# Substitutions in a minibinder for cytidylate kinase

The target was bacterial cytidylate kinase.

Target sequence: MQEKIITISRQCGSGGHSIGSELANRLDVPFYDKEIIEMAAKESGFHKEFIEEKGEHMNNSLLFNIARYASYGGRGRYEEYQPLQDQIYFAQVKIIKELAGKGPCVIVGRCADYVLRDRNDVLNVFIHADMAFKKKRCMERGQFSDEKADDMIRRRDKLRADHYQYYTDQKWGDSLNYHLCLDSGIFGIEKCVSMIEDASKGMGSPFWKQE

Starting minibinder: SKVLDFLYYLKPNMLFFFKKFVDDDEFISEIEKIMNEIIDIVEEMIENEGEDNKEEKKALIKKLKELIDLMEEYVDPDESAFATILNMMIEALQ

Predicted complex (target, then binder):
């Protein structure tokens, strides 16, 4: 039985990061969240280029992008530009695919469900909860004040949803995008981890395609 | 300087991103204001080439942190490539 790659998308304050981290620990596999952006910066030379430029050296990928902008920005060939947002997104896509190629892992966010959509060894999960649970969790973890929590959760999830739709042309959180959608406010973190672990075991070809 | 060239590249890209995904003109205006202040500090550091820019570095770090704090109204900094870049700049200055 092949071990699985697990992608976790989640609402702000739903505990998806904690679920992903604990799941990776139980499965003894790598956990990737913030590290994907850091790896993209390092492997593409983005972070290294900035540090080395400060130390009087510059990596080709950052300098190359600046040179392309200077060459085309004021000269009327806009479709030849690749905005920094897109360059960062596609760097993350490359890193996600490389990490998935190294073996089983847990990846949080970054449109990883869409990025890895052509693989048959991926379990895509979406974590949600009601606003009361999300607010309480964010306040207990010191992320927002009570007065701001509702608005900030809504703003962050709206940006996540719009960003996801921009790159995938799919609705973020739509049950058709995921193999498993879990309400962490009802089940709690621990039960969600156990349910995802159970679902990841024994996955093979889709049931309807089995002989 | 190549740092200044990068900031002139970063500013319009950050504004383009937030204008695309955030419908809040006051927020966009404040992002631009802080970015302009960051650029002004770096320009001053370049003019003072060969001098100890200790106070300018402190001011720059403070403004970079203010920018990240402002962005947190709409984006989780652990999910934002722009916040990651800004944190990398802070680390390089320390």
């Amino acid at each position: 039985m092949q071990e699985k790659i697990i992608t976790i998308s989640r609402q702000c304050g739903s505990g998806g990061h904690s679920i992903g981290s604990e799941l990776a620990n139980r499965l003894d596999v790598p956990f990737y969240d913030k590290e994907i952006i850091e790896m993209a910066a390092k492997e593409s030379g983005f972070h290294k280029e900035f540090i080395e430029e400060k130390g009087e050296h510059m990596n080709n990928s950052l300098l190359f992008n600046i040179a392309r902008y200077a060459s085309y920005g004021g000269r009327g060939r806009y479709e030849e530009y690749q905005p920094l947002q897109d360059q960062i997104y596609f760097a993350q896509v490359k890193i996600i695919k490389e990490l998935a190629g190294k073996g089983p892992c847990v990846i949080v966010g970054r449109c990883a469900d869409y990025v890895l959509r052509d693989r048959n060894d991926v379990l895509n999960v979406f974590i949600h909860a009601d606003m009361a649970f999300k607010k309480k969790r964010c306040m207990e973890r010191g992320q927002f004040s009570d007065e701001k929590a509702d608005d900030m959760i809504r703003r962050r999830d709206k940006l996540r949803a719009d960003h996801y739709q921009y790159y995938t042309d799919q609705k973020w959180g739509d049950s058709l995008n995921y193999h498993l959608c879990l309400d962490s406010g009802i089940f709690g973190i621990e039960k969600c981890v156990s349910m995802i672990e159970d679902a990841s075991k024994g996955m093979g070809s889709p049931f309807w395609k089995q002989e | 300087s190549k740092v200044l060239d990068f900031l002139y590249y970063l500013k319009p890209n950050m504004l383009f991103f937030f204008k695309k995904f955030v419908d809040d003109d006051e927020f966009i205006s404040e992002i631009e204001k802080i970015m302009n202040e960051i650029i002004d500090i770096v320009e001053e550091m370049i003019e003072n080439e060969g001098e100890d820019n200790k106070e300018e570095k402190k001011a720059l770090i403070k403004k970079l942190k203010e920018l990240i704090d402002l962005m947190e109204e709409y984006v989780d900094p652990d999910e934002s490539a722009f916040a990651t870049i800004l944190n990398m700049m802070i680390e390089a200055l320390q």

All structures and binding changes described here were computed by a model, not measured at the bench.

## Trial 1: Y9M+Y74D

In the starting design, the first template, binder Y9 lay against target L84 and hydrogen-bonded to Q87, while binder Y74 rested on target R155. With Y9M+Y74D, predicted affinity was far lower. The model could not place the binder confidently. Losing either aromatic ring may have been responsible, but their effects could not be separated.

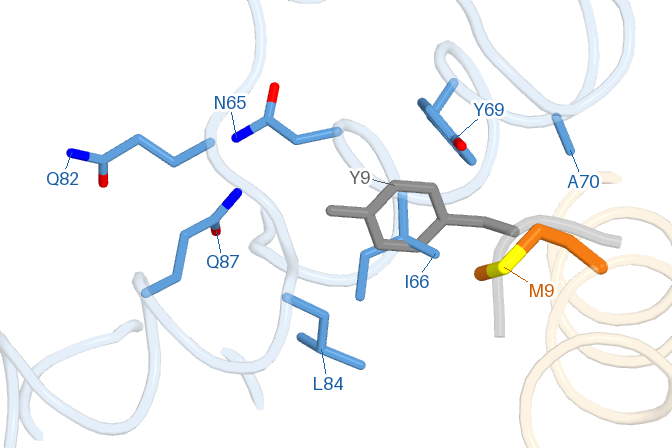
Y9M near target Y69, L84 and Q87, with the old side chain in gray, the new one in orange and target residues in blue. Throughout, dashed lines are the polar contacts of just the one model drawn; a bond that most other predictions lack is treated as absent in the text.

## Trial 2: N13S

N13, in the binder's first helix, touched target L84 and hydrogen-bonded to its backbone. Serine left predicted affinity about the same, and the template was unchanged. S13 only grazed L84, but binder Y9 gained a hydrogen bond to that residue's backbone, perhaps compensating.

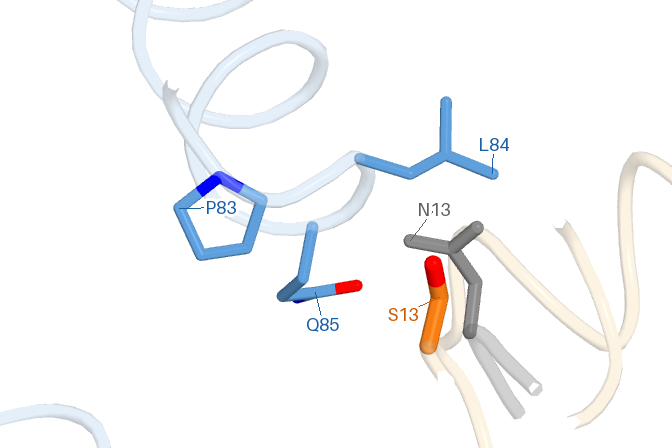
N13S beside target P83, L84 and Q85.

## Trial 3: E79R+A92K

Binder loop residue E79 formed salt bridges with target R10 and R160, and A92, in the fourth helix, touched target F50. E79R+A92K made the design far less likely to bind, by the model. No reliable pose emerged. Placing an arginine among target arginines plausibly caused repulsion, though the lysine may also have contributed.

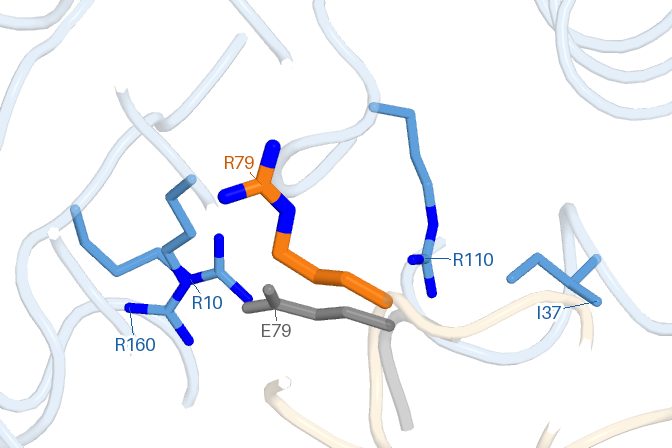
E79R laid onto the earlier design's pose, with target R10, R110 and R160.

## Trial 4: M88I

M88, in the binder's fourth helix, lay against target E38, A41 and H47. Predicted affinity hardly changed with isoleucine, so methionine stayed. I88 met target F46 and H47, apparently trading one set of contacts for a comparable one.

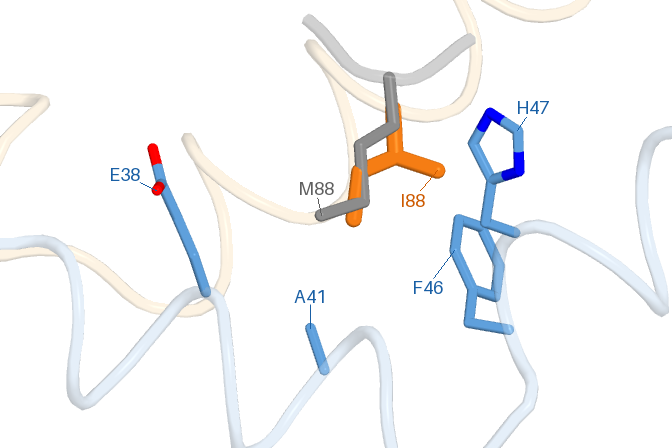
M88I among target E38, A41, F46 and H47.

## Trial 5: P12E+F17Y

In the binder's first helix, P12 had no consistent target contact, while F17 sat against target Q85 and L159. Predicted affinity was higher with P12E+F17Y, which became the template.

E12 also lacked a steady partner, and Y17 kept its predecessor's neighbors. Elsewhere, binder E73 and V75 gained contacts with target M152 and L159, respectively, while some other contacts disappeared. Removing proline may have steadied the helix, or tyrosine's hydroxyl may have suited the partly polar surroundings. Neither substitution could be credited alone.

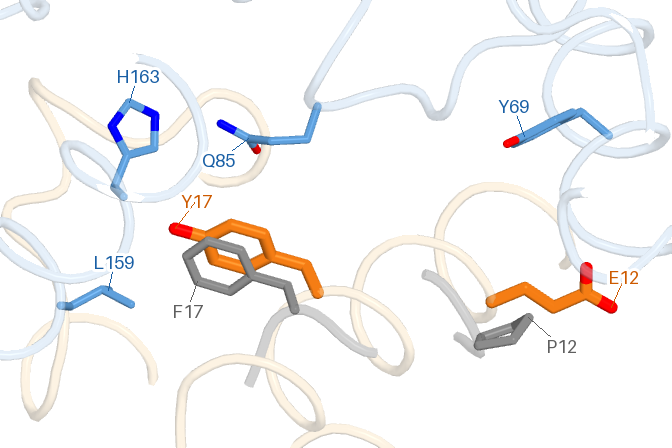
P12E+F17Y with target Y69, Q85, L159 and H163.

## Trial 6: D5N+Y17M

Binder D5, in the first helix, made no lasting contact, whereas Y17 leaned on target Q85 and L159. The model rated D5N+Y17M less likely to bind. The binder shifted, with N5 still unengaged and M17 only brushing Q85. Loss of the ring was a plausible cause, although a charge was removed too.

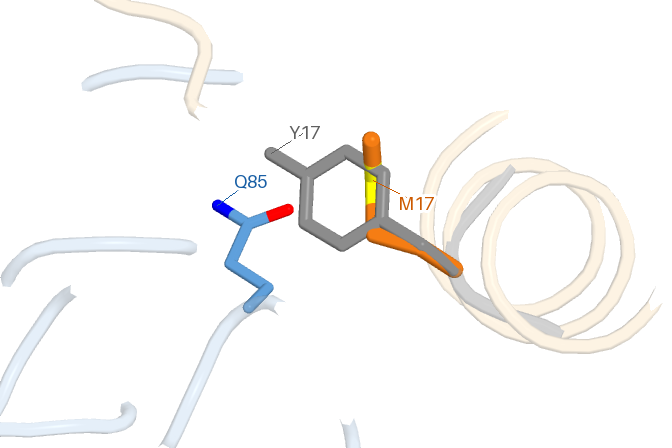
Y17M near target Q85, with the old binder laid onto the new pose.

## Trial 7: Y17Q

This time binder Y17, the neighbor of target Q85 and L159, was replaced alone, by glutamine. Predicted affinity was lower. Q17 held on to Q85 but lost L159, as methionine had. Together, these variants suggested that a broad aromatic ring spanned the two target residues better than a flexible chain.

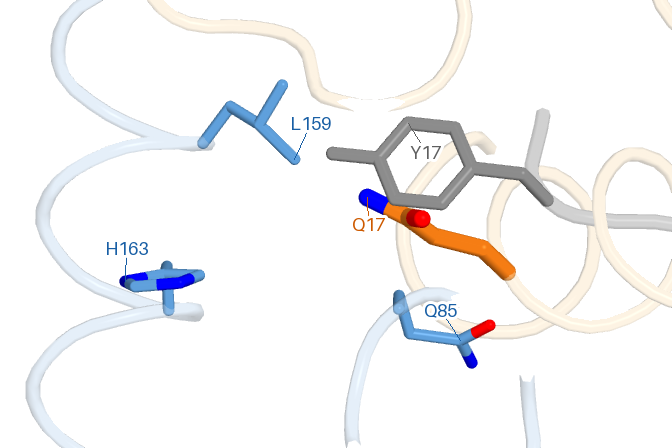
Y17Q with target Q85, L159 and H163.

## Trial 8: V3R

V3, near the start of the binder's first helix, touched target F50. With arginine there, the design was more likely to bind, by the model, and became the template.

R3 kept the F50 contact, hydrogen-bonded to the backbone of target F50 and I51, and formed a salt bridge with target E53. Binder E12 also settled against target Y69. Arginine probably suited this spot because its long hydrocarbon stem could lie against a ring while its charged tip reached an acid.

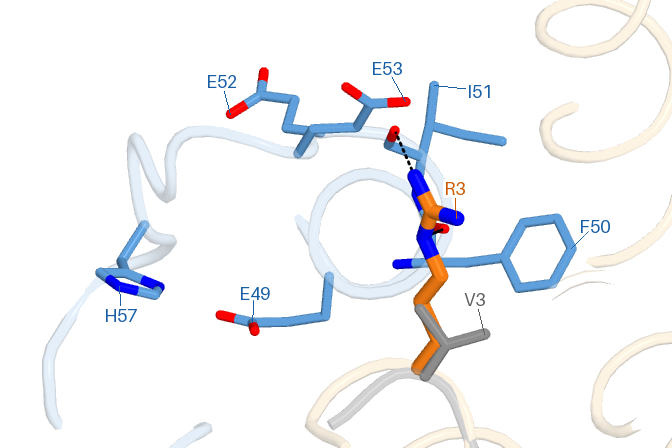
V3R beside target F50, I51 and E53.

## Trial 9: E79N

Binder E79, still paired with target R10 and R160, was changed to asparagine. This lowered predicted affinity. N79 hydrogen-bonded to target R110, but both salt bridges were gone. A shorter, neutral amide seemed a poor substitute for a negative charge in this arginine-rich patch.

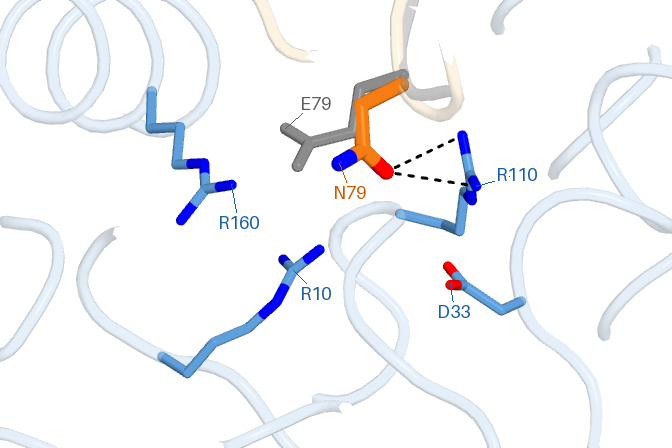
E79N among target R10, D33, R110 and R160.

## Trial 10: A81L

A81, in the binder's fourth helix, sat against target I88. The leucine variant was less likely to bind, according to the model. L81 reached target L84 as well as I88, but binder F82 and I85 both lost contact with L84. The larger side chain may have crowded out its neighbors.

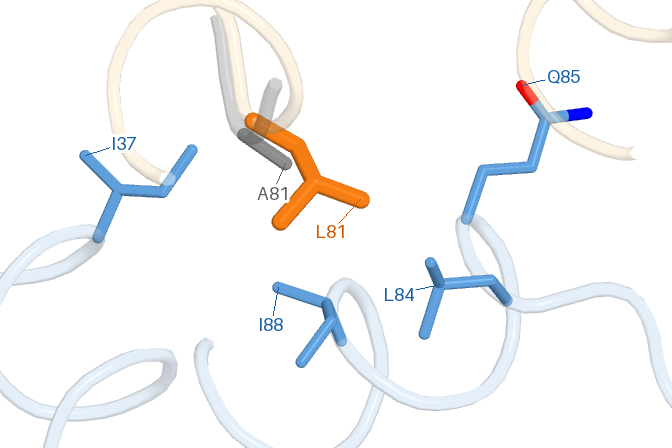
A81L near target I37, L84 and I88.

## Trial 11: M14Q

M14, in the binder's first helix, had no regular partner on the target. Glutamine gave a far lower predicted affinity. Q14 gained a hydrogen bond to target Q85, yet binder F6 lost target E49 and F50, and binder F82 lost target L84. The local contacts did not explain so large a drop; methionine may have supported the binder's own fold.

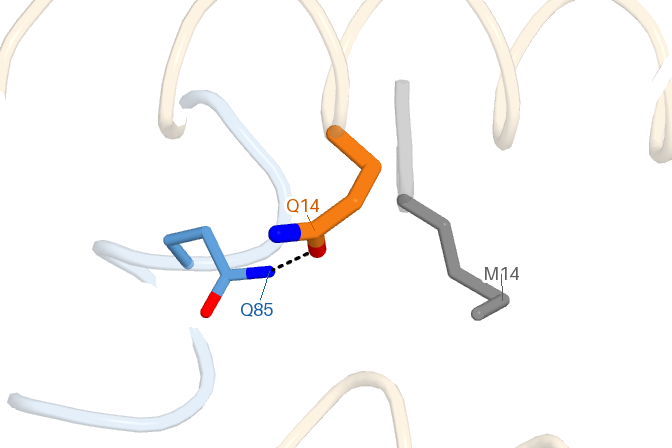
M14Q next to target Q85.

## Trial 12: F21I

F21, at the end of the binder's first helix, rested on target D162 and Y166. By the model, isoleucine made binding far less likely. I21 had no stable target contact, and near the helix's other end, binder F6 lost target E49 and F50. Some new contacts formed elsewhere, but the shorter, branched side chain probably lacked the reach to anchor this helix.

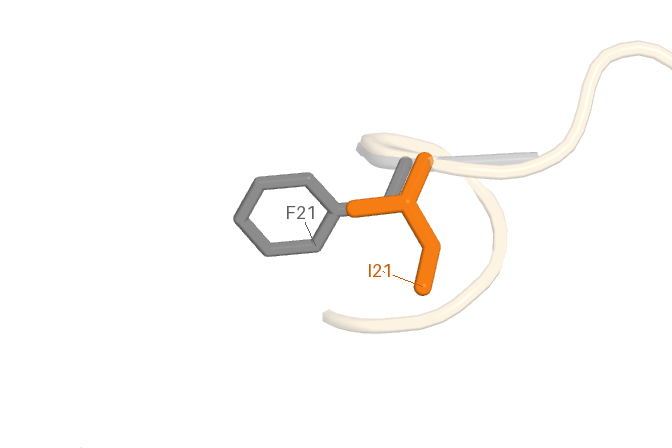
F21I with the old binder laid onto the new pose and no target residue close enough to draw.

## Trial 13: N13S

Binder N13 still touched target L84 and bonded to its backbone when serine was tried again, now alongside R3, E12 and Y17. Predicted affinity was higher, and the variant became the template.

S13 kept both interactions with L84, while binder R3, F6 and Y9 gained packing against target E53, I66 and N65, respectively. The smaller residue may have let the helix sit closer. In trial 2 it had lost the hydrogen bond and made little difference, so its value apparently depended on the surrounding sequence.

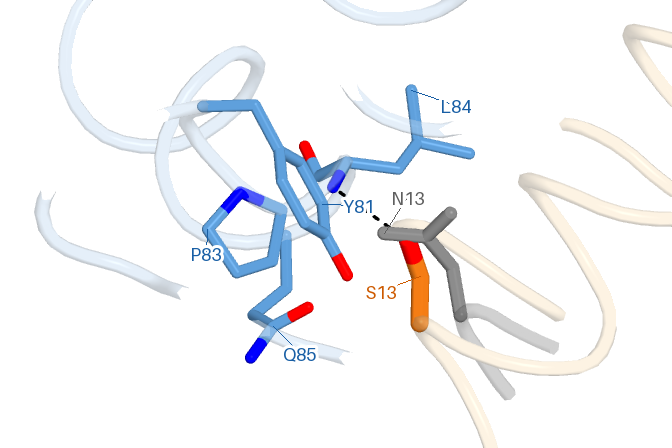
N13S with target Y81, P83, L84 and Q85.

## Trial 14: D5L+V22Y

Binder D5 now skimmed target I66, and binder loop residue V22 skimmed target L159. D5L+V22Y left predicted affinity far lower. L5 lay against target I66 and A70, Y22 met L159, and binder D78 gained salt bridges to target R10 and R160. However, binder R3 lost its packing on target F50, Y17 its hydrogen bond to target H163, and V75 its contact with L159. Added bulk at either site may have displaced more useful interactions.

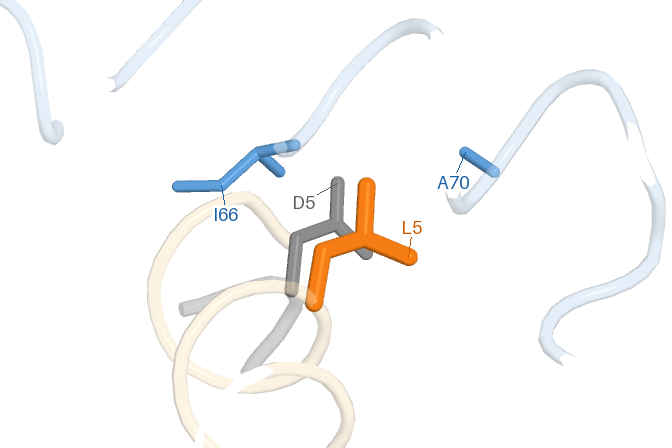
D5L beside target I66 and A70.

## Trial 15: R3V+F16S

Binder R3 engaged target F50 and E53, while F16, further along the same helix, touched target Y78 and P83. The model judged R3V+F16S far less likely to bind. The binder moved: V3 met target I66 and A67, S16 found no steady partner, and binder Y9 lost target L62, N65 and Y69. Removing a salt bridge and an aromatic contact together probably unseated the helix, though each substitution's share was unknown.

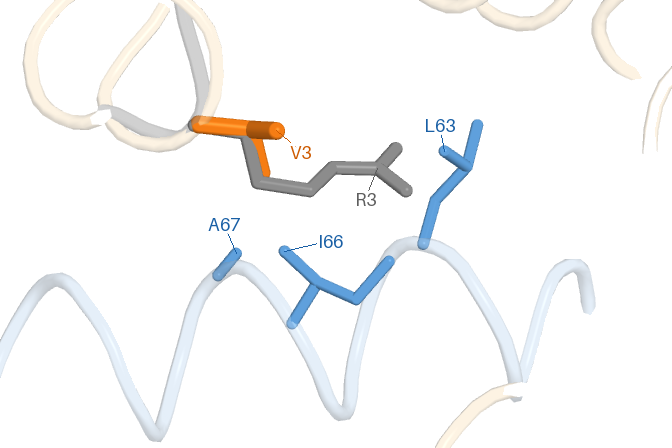
R3V near target L63, I66 and A67, with the old binder laid onto the new pose.

## The final design: V3R+P12E+N13S+F17Y

The template from trial 13 was the best overall, with a confidently modelled interface and far higher predicted affinity than the start.

Final sequence: SKRLDFLYYLKESMLFYFKKFVDDDEFISEIEKIMNEIIDIVEEMIENEGEDNKEEKKALIKKLKELIDLMEEYVDPDESAFATILNMMIEALQ

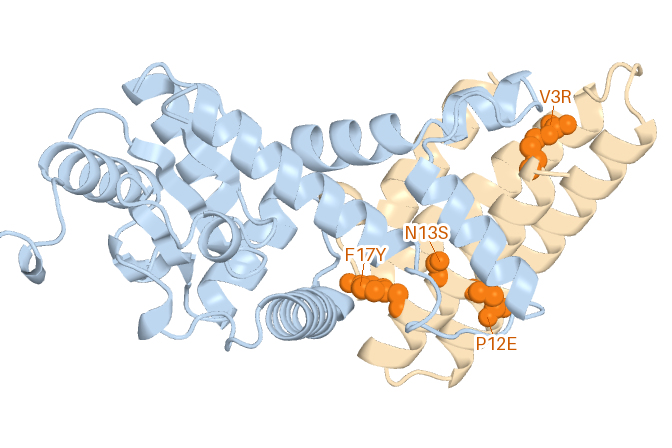
The final complex, with the target in pale blue, the binder in pale orange and side chains that differ from the start as orange spheres.

## What this target wants from a binder

The predictions favored an interface carried by the binder's first and fourth helices and the loop before the fourth. Along the first helix, they favored arginine at 3 beside target F50 and E53, and aromatic rings at 17 and 21 against target L159 and Y166. Binder Y9 and F16 also appeared important, though each was replaced only in a pair. A small serine at 13 helped once R3, E12 and Y17 were present.

Elsewhere on the binder, the model preferred an acid at 79 facing target R10 and R160, alanine over leucine at 81, and methionine over glutamine at 14. Position 88 accepted either methionine or isoleucine. The predictions argued against removing the loop's negative charge at 79, stripping rings from the first helix, or adding bulk that gained new contacts at the expense of established ones.